Student: At the centre of this site is a lysine, which the starting antibody holds by both its backbone and its charge. The target is a thermonuclease family protein from Desulfovibrionaceae.

Target sequence: MDAVVMRIVDGDTIIVDIPDLPPVIGKNIGIRISGCDTPELHDKRPEMRTLAIQAKHFVTTLLQGRKIRLKNIKRGKYFRLIADVEVGESSLSTLLIDKGFARPYSGGKRNW

Starting Fv: VH: QVQLKQSDAELVKPGASVKISCKASGYIFAYYAMHWVKQKPEQGLDWIGYILPVYGETKYNEKFKDKVTLTADKSSSTASMHLNSLTSEDSAVYFCKRVLGYVDYWGQGTTLTVSS VL: DILMTQSHKFMSTSVGDRVSITCKASQDVRYLLAWYQQKPGRSPKVLIYSASNRHTGVPDRFTGSGSGTDFTLTISNVQSEDLTDYFCQQDVSTNLTFGVGTKLELK

Predicted complex (target, then binder):
């Protein structure tokens, strides 16, 4: 499913428009990146806040204002979707994990 | 503090195999990719590949895929690089590196000398 | 693979001078480029990340600029400890690629 990135909330959450959907459900949709977890922007630990800011910056630099492809889309909470984002031959979650912006995550307790 | 301690320098004969190790401390080893980089004297850096220990996932530079095998032992927090069928072209300093966002941490390097 | 090209393998300079080292990527890497310094017998150290951001503790005389495919590391008021090797790395993909390096040497 194709989407246009409108803004980056943090390293693992983006806001998109999905043109192929009716506007009431296709505009300003939150996407949680599947399979990874980035630190919180408001983490009390300075080094974790820095990493969270860097993760957001990396995703912004890579995706902001660009057309992307969503895969393996699942329903999340609060009208969010959970999806994989394609980046070249890889996924955004793979890039984030491999570059140390995120840890692997498939649900359950977050461990930062 | 993050530390990557590599195994000692190796002097080996052509045709042999060698294992270079990288012991990590100061972070959760399983969750971060370990990269390997080759540097010959007076030359640039060649990326060899990485391993993500939590999944055992590896990726190799095509140039090294038949030369190198990467492994990780989560219980000892040790990444290892196995080089086979050594030639003089494999003589180099080999680094492990761990990336944390825009910043990385490097091992001290392991000098491999392949000499007849 | 994204090829990183540094056009000058060697550059001569003097203490107090301003020098610029260039790096070209074979395709658009946006701002996702790092500059490294490496002293003899030492591991590389990151100076600049994301094209223009100085890493903690890096002196103000080091300035990164550029985007897309063309990048520059500028060293103002060169010091004797700066006479060493510099190379770029793209940060877009997991397949890391490096420039071959530029050695600054005393004129």
């Amino acid at each position: 499913m194709d989407a246009v990135v409108m803004r980056i909330v943090d390293g693992d959450t983006i806001i998109v428009d999905i043109p192929d959907l009716p506007p009431v459900i296709g505009k300003n949709i939150g996407i949680r990146i599947s399979g990874c977890d980035t630190p919180e922007l408001h983490d009390k630990r300075p080094e974790m806040r820095t990493l969270a800011i860097q993760a957001k910056h990396f995703v912004t630099t890579l995706l902001q204002g660009r057309k992307i492809r969503l895969k393996n889309i699942k329903r999340g909470k609060y009208f969010r979707l959970i999806a994989d984002v394609e980046v070249g031959e890889s996924s955004l979650s793979t890039l984030l994990i491999d570059k140390g912006f995120a840890r692997p995550y498939s649900g359950g307790k977050r461990n930062w | 503090q993050v530390q990557l301690k590599q195994s000692d320098a190796e002097l080996v004969k052509p045709g042999a195999s060698v294992k270079i190790s990288c012991k990590a401390s100061g972070y959760i080893f399983a969750y971060y990719a370990m990269h390997w980089v080759k540097q010959k004297p007076e030359q640039g850096l060649d990326w060899i590949g990485y391993i993500l220990p939590v999944y055992g996932e590896t990726k190799y530079n095509e140039k090294f895929k038949d030369k190198v095998t990467l492994t990780a032992d989560k219980s000892s927090s040790t990444a290892s690089m196995h080089l086979n069928s050594l030639t003089s072209e494999d003589s180099a300093v080999y680094f492990c590196k761990r990336v944390l966002g825009y910043v990385d941490y490097w091992g001290q390097g392991t000098t491999l000398t392949v000499s007849s | 693979d994204i090829l990183m090209t540094q056009s000058h393998k060697f550059m001569s300079t003097s203490v107090g001078d301003r020098v610029s080292i260039t790096c070209k990527a074979s395709q658009d890497v946006r701002y996702l480029l790092a500059w490294y310094q490496q002293k003899p017998g030492r591991s590389p150290k990151v100076l600049i990340y994301s094209a223009s951001n100085r890493h903690t503790g890096v002196p103000d005389r080091f300035t990164g600029s550029g985007s897309g495919t063309d990048f520059t590391l500028t060293i103002s008021n060169v010091q004797s400890e700066d006479l060493t090797d510099y190379f770029c790395q793209q940060d877009v993909s997991t397949n890391l690629t490096f420039g071959v390096g530029t050695k600054l040497e005393l004129k």

Tutor: That lysine is K99, at the end of a helix. Numbering is sequential along each chain; antibody residues carry VH or VL, and the rest are the target's. Every structure and binding effect here is computed, not measured.

Student: The first mutant combines VH G101A, VL D91E and VL V92I. In CDR-H3, VH G101 bonds backbone to backbone with K99. In CDR-L3, VL D91 hydrogen-bonds and salt-bridges to K99, while VL V92 grazes L95 and K99. Is it a poorer binder than the starting design?

Tutor: No, it is predicted to bind better, and becomes the baseline. VH A101 keeps the backbone bond and adds contact with Q54 and F101, VL I92 reaches L62, and VL E91 loses the salt bridge. Extra nonpolar contact may outweigh that loss, but no single edit can take the credit.

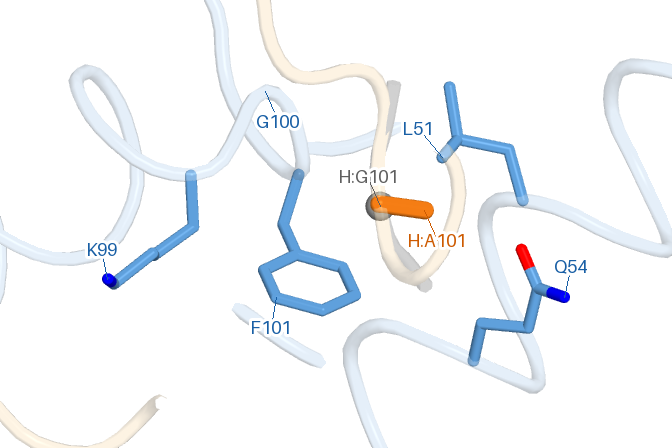
VH G101A near Q54, K99 and F101, with the old side chain gray, the new one orange and target residues blue. Only one of the repeated predictions is pictured each time, with dashes for its possible hydrogen bonds; a bond that most other predictions lack is treated as absent in the text.

Student: VH L100 rests against L51, and VL E91 hydrogen-bonds to K99 through the backbone. So if I introduce VH L100F and VL E91Y, does binding go down?

Tutor: Yes, predicted binding drops sharply. The complex has no reliable placement, so contacts cannot explain it. Two new rings might crowd the loops around K99.

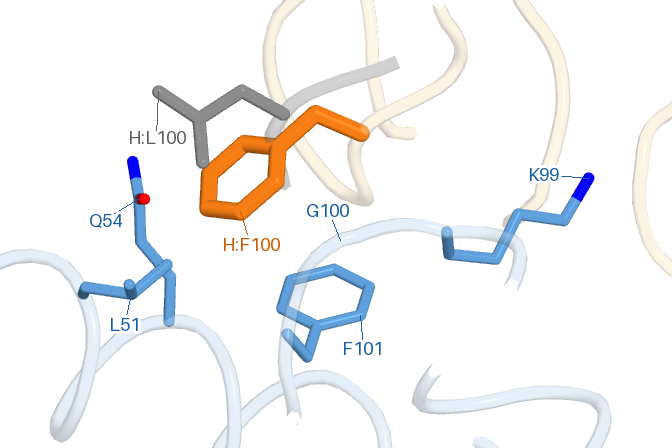
VH L100F laid onto the earlier design's pose, near L51, K99 and G100.

Student: VL R30, in CDR-L1, lies against T61 and the like-charged R66, and hydrogen-bonds to the L62 backbone. Can I order VL R30E without worrying about losing binding?

Tutor: No, expect a large loss. Glutamate does form a salt bridge with R66, but gives up the L62 bond and the snug contact with R66. Arginine's reach and ability to donate hydrogen bonds probably matter more than matching charges.

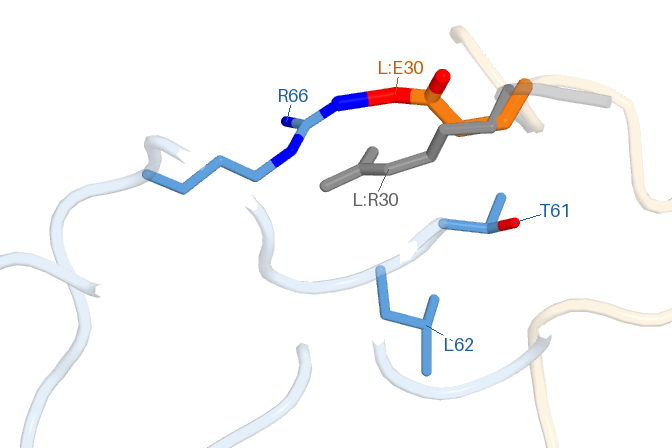
VL R30E with T61, L62 and R66.

Student: VH Y31, in CDR-H1, covers R103 and P104 and hydrogen-bonds to N111. VH Y102 touches Q54, F58 and F101 and hydrogen-bonds to H57 and the F58 backbone. Is VH Y31I with VH Y102F a poorer binder than the baseline?

Tutor: Yes, far poorer in the prediction. VH I31 keeps only R103, VH F102 loses F58 and both hydrogen bonds, and neighbouring VH Y32 lets go of R103. Either tyrosine could account for the loss.

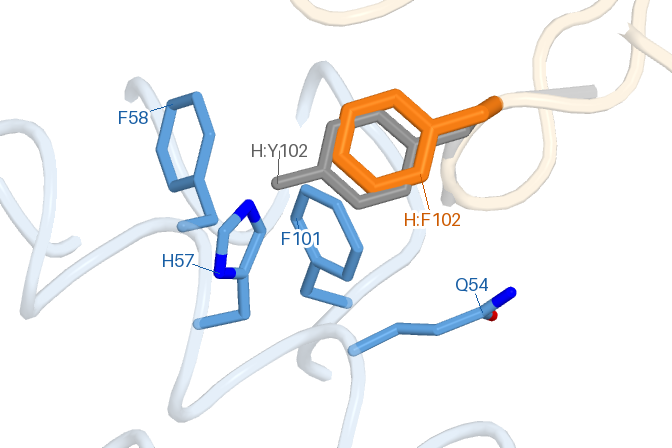
VH Y102F with Q54, H57, F58 and F101.

Student: If I introduce VH Y31N alone, replacing that ring over R103 and P104, does binding go down?

Tutor: Yes, it is predicted to drop. Asparagine keeps only P104, and VH Y32 no longer lies against R103. A small polar group apparently cannot replace a broad ring on this loop.

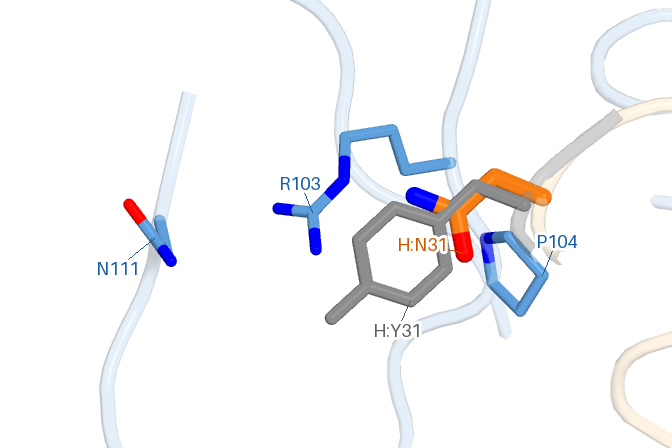
VH Y31N with R103, P104 and N111.

Student: VH Y32 touches G100 and R103 and hydrogen-bonds to the latter. VL E91 bonds to K99, and VL I92 touches L62. Can I order VH Y32H with VL E91D and VL I92V without losing binding?

Tutor: Yes, predicted binding holds about steady, and the baseline stays. Histidine only brushes G100 and R103, and valine loosens from L62, but aspartate restores the K99 salt bridge. VL D28 also pairs with R66, so gains and losses may cancel.

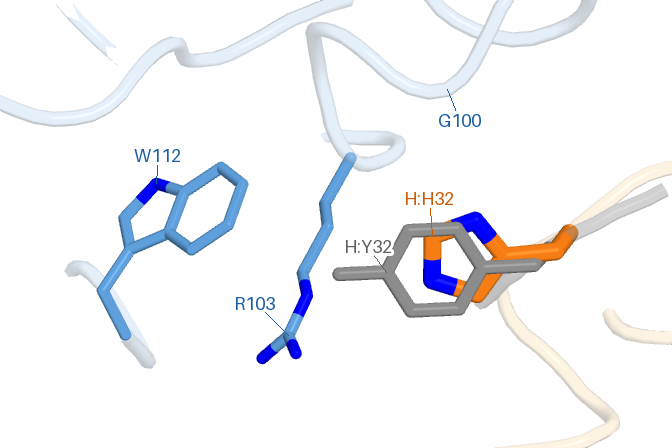
VH Y32H with G100, R103 and W112.

Student: VH L52, in CDR-H2, spans I97 and P104. Is VH L52I a poorer binder?

Tutor: Yes, it is modelled as poorer. Isoleucine keeps I97 but misses P104, and new salt bridges to E89 and R66 elsewhere do not compensate. Branching nearer the backbone probably suits this nonpolar patch less well.

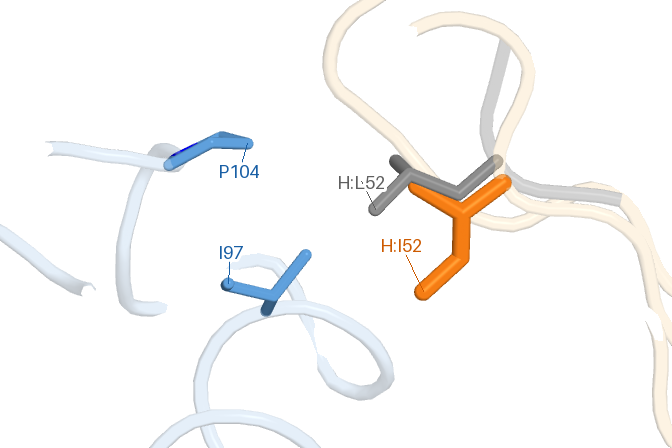
VH L52I with I97 and P104.

Student: VH Y55 also leans on P104. If I introduce VH Y55R, does binding go down?

Tutor: No, it holds about steady in the prediction, so the edit is not kept. Arginine trades the P104 contact for a hydrogen bond to the G35 backbone, apparently an even exchange.

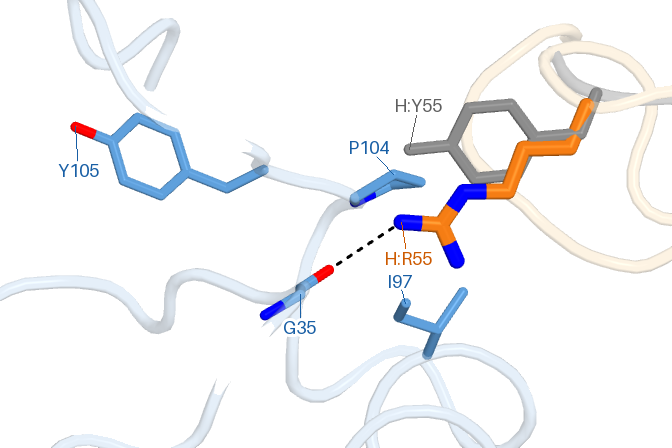
VH Y55R with G35, I97, P104 and Y105.

Student: VH L52 meets I97 and P104, VL R30 meets T61, L62 and R66, and VL S93 has a backbone hydrogen bond with K99. Can I order VH L52R, VL R30E and VL S93F together without losing binding?

Tutor: No, a steep drop is expected, and the binding arrangement is too uncertain to read. VL R30E was already costly alone, so this says little about the other two.

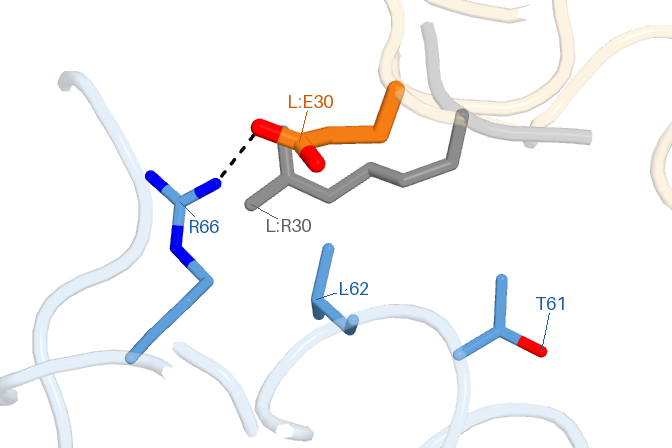
VL R30E, one of this mutant's edits, with T61, L62 and R66.

Student: VH Y55 touches P104, VH L100 touches L51, and VL S93 bonds to K99. Is the mutant with VH Y55E, VH L100M and VL S93I a poorer binder?

Tutor: Yes, it is predicted to be much poorer. No dependable structure emerges, leaving the cause open. Like phenylalanine, isoleucine at VL 93 might be too bulky beside K99, but neither appears alone.

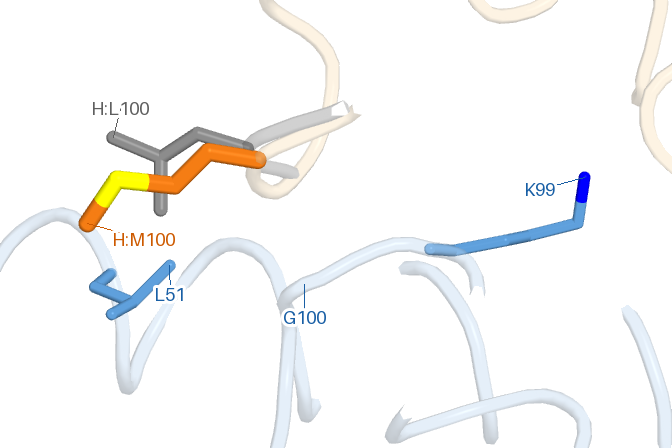
VH L100M with L51, K99 and G100.

Student: Suppose VH Y55R, at the P104 contact, comes with VL L96E, where leucine only skims K99. Does binding go down?

Tutor: No, predicted binding goes up, and this becomes the baseline. VH R55 now both bonds to the G35 backbone and touches P104, while VH A101 gains a backbone bond with G100. Since VH Y55R alone was neutral, VL L96E or the pairing seems responsible. The glutamate makes no lasting target contact, so it may act indirectly, perhaps through attraction to K99.

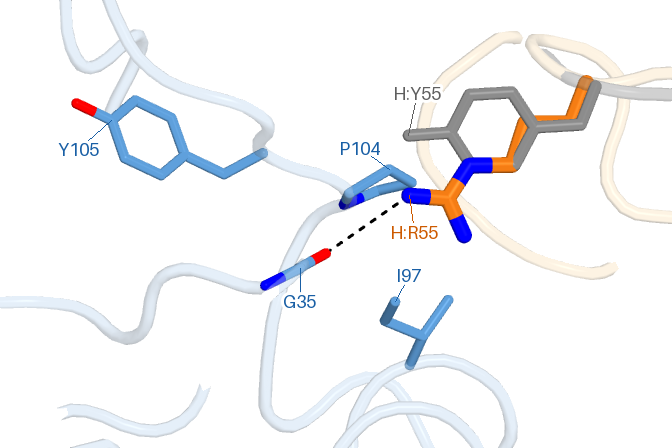
VH Y55R with G35, I97, P104 and Y105.

Student: VH Y31 now rests on R103, and VL S93 still bonds to K99. Can I order VH Y31R with VL S93G without losing binding?

Tutor: No, binding likely drops in this prediction. Glycine preserves the backbone bond, but arginine merely grazes N111 and W112, and VH Y32 loses G100 and R103. That points toward the missing ring at VH 31, though the edits are not separated.

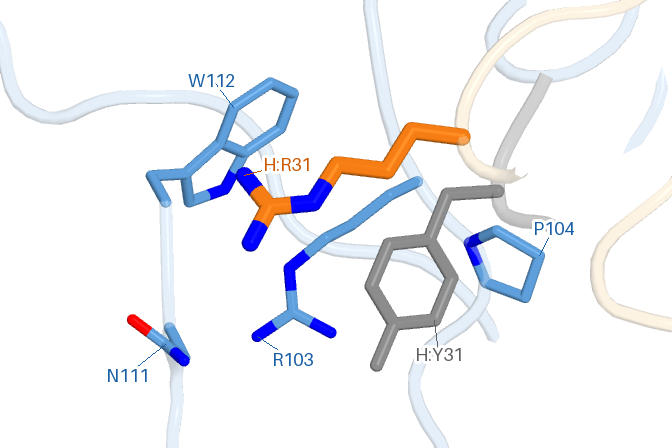
VH Y31R with R103, P104, N111 and W112.

Student: VH A33, in CDR-H1, scarcely reaches D98. Is VH A33I a poorer binder?

Tutor: No, it is computed to bind better, and is carried into the baseline. Isoleucine settles against I97 and D98, VH Y31 regains P104, and the VH H35 bond moves from the backbone of D98 to its side chain. The larger residue probably fills space that alanine left empty.

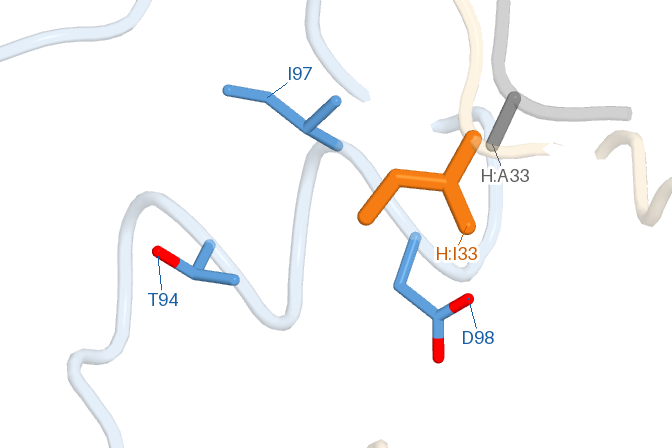
VH A33I with T94, I97 and D98.

Student: In this baseline, VH Y102 lies against F101, and VL E91 is only lightly in touch with F58 and K99. If I introduce VH Y102A and VL E91Y, does binding go down?

Tutor: Yes, predicted binding falls steeply. Alanine has no stable target contact, and although VL Y91 makes a backbone bond with K99, CDR-L1 loses contacts with T61 and R66. Each position has now changed in two strongly disfavored mutants, never alone, so either could be the cause.

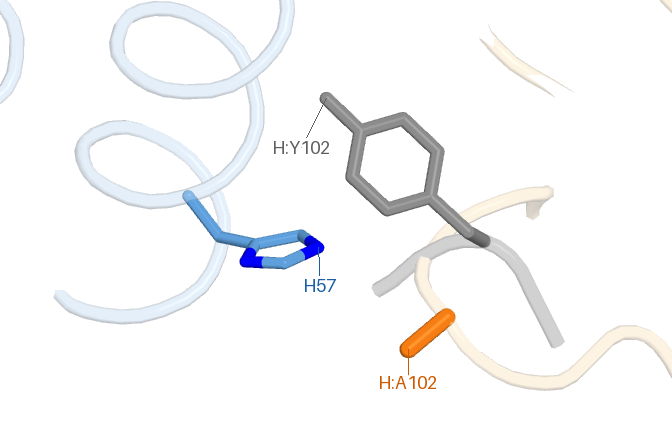
VH Y102A near H57, with the old binder laid onto the new pose.

Student: VL T94, in CDR-L3, nestles against the target's T94, L95 and D98. Can I order VL T94S without losing binding?

Tutor: No, binding is expected to drop. Serine hydrogen-bonds to D98 but loses the target's T94 and L95. Threonine's methyl group seems worth more against this helix than the new bond.

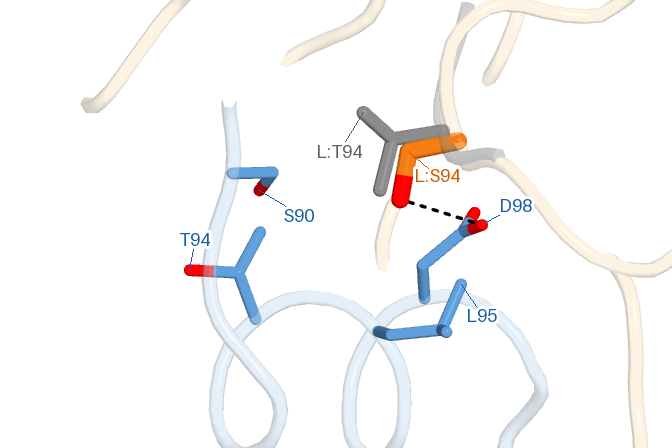
VL T94S with the target's S90, T94, L95 and D98.

Student: Is VL T94L, at that same helix contact, a poorer binder than the baseline?

Tutor: Yes, far poorer by prediction. Leucine touches the same residues, so its own contacts do not explain the loss. Elsewhere, VL R30 leaves T61 and VL D28 loses its salt bridge with R66, suggesting that the extra bulk shifts VL.

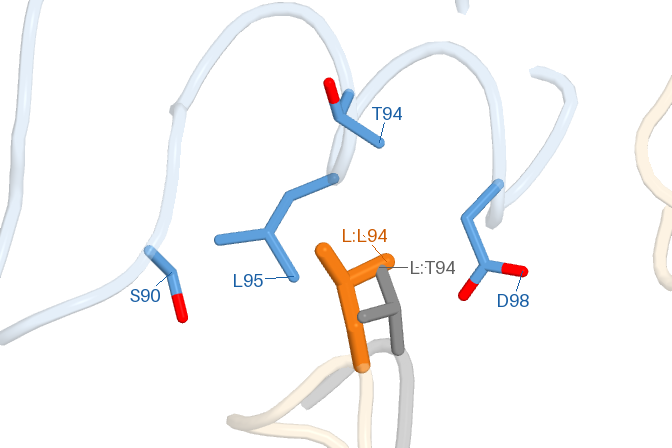
VL T94L with the target's S90, T94, L95 and D98.

Student: Which design is best overall?

Tutor: The one carrying VH A33I, Y55R and G101A with VL D91E, V92I and L96E. It is predicted to bind far better than the start, with a confidently modelled interface.

Final Fv: VH: QVQLKQSDAELVKPGASVKISCKASGYIFAYYIMHWVKQKPEQGLDWIGYILPVRGETKYNEKFKDKVTLTADKSSSTASMHLNSLTSEDSAVYFCKRVLAYVDYWGQGTTLTVSS VL: DILMTQSHKFMSTSVGDRVSITCKASQDVRYLLAWYQQKPGRSPKVLIYSASNRHTGVPDRFTGSGSGTDFTLTISNVQSEDLTDYFCQQEISTNETFGVGTKLELK

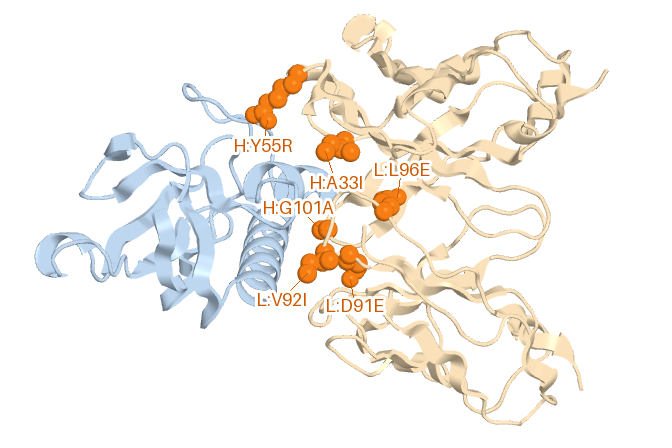
The whole final complex, with the target pale blue, the binder pale orange and side chains that differ from the start as orange spheres.

Student: So what does this target want from a binder?

Tutor: The predictions favor backbone hydrogen bonds to K99 from VH A101 and VL S93, surrounded by closely fitted side chains. That means isoleucine at VH 33 against I97 and D98, leucine at VH 52 spanning I97 and P104, and threonine at VL 94 on the helix. They favor tyrosine at VH 31 over R103 and P104, and arginine at VL 30 reaching the L62 backbone. With less certainty, they support tyrosine at VH 102 beside F101, and arginine at VH 55 paired with glutamate at VL 96.

Avoid reversing the charge at VL 30 just to pair with R66, removing the ring at VH 31, or shrinking or enlarging VL 94. Be wary of bulky residues at VL 91 and 93 and of replacing VH L100, though those edits appear only in combinations. Here, close fit seems to count for more than an added salt bridge.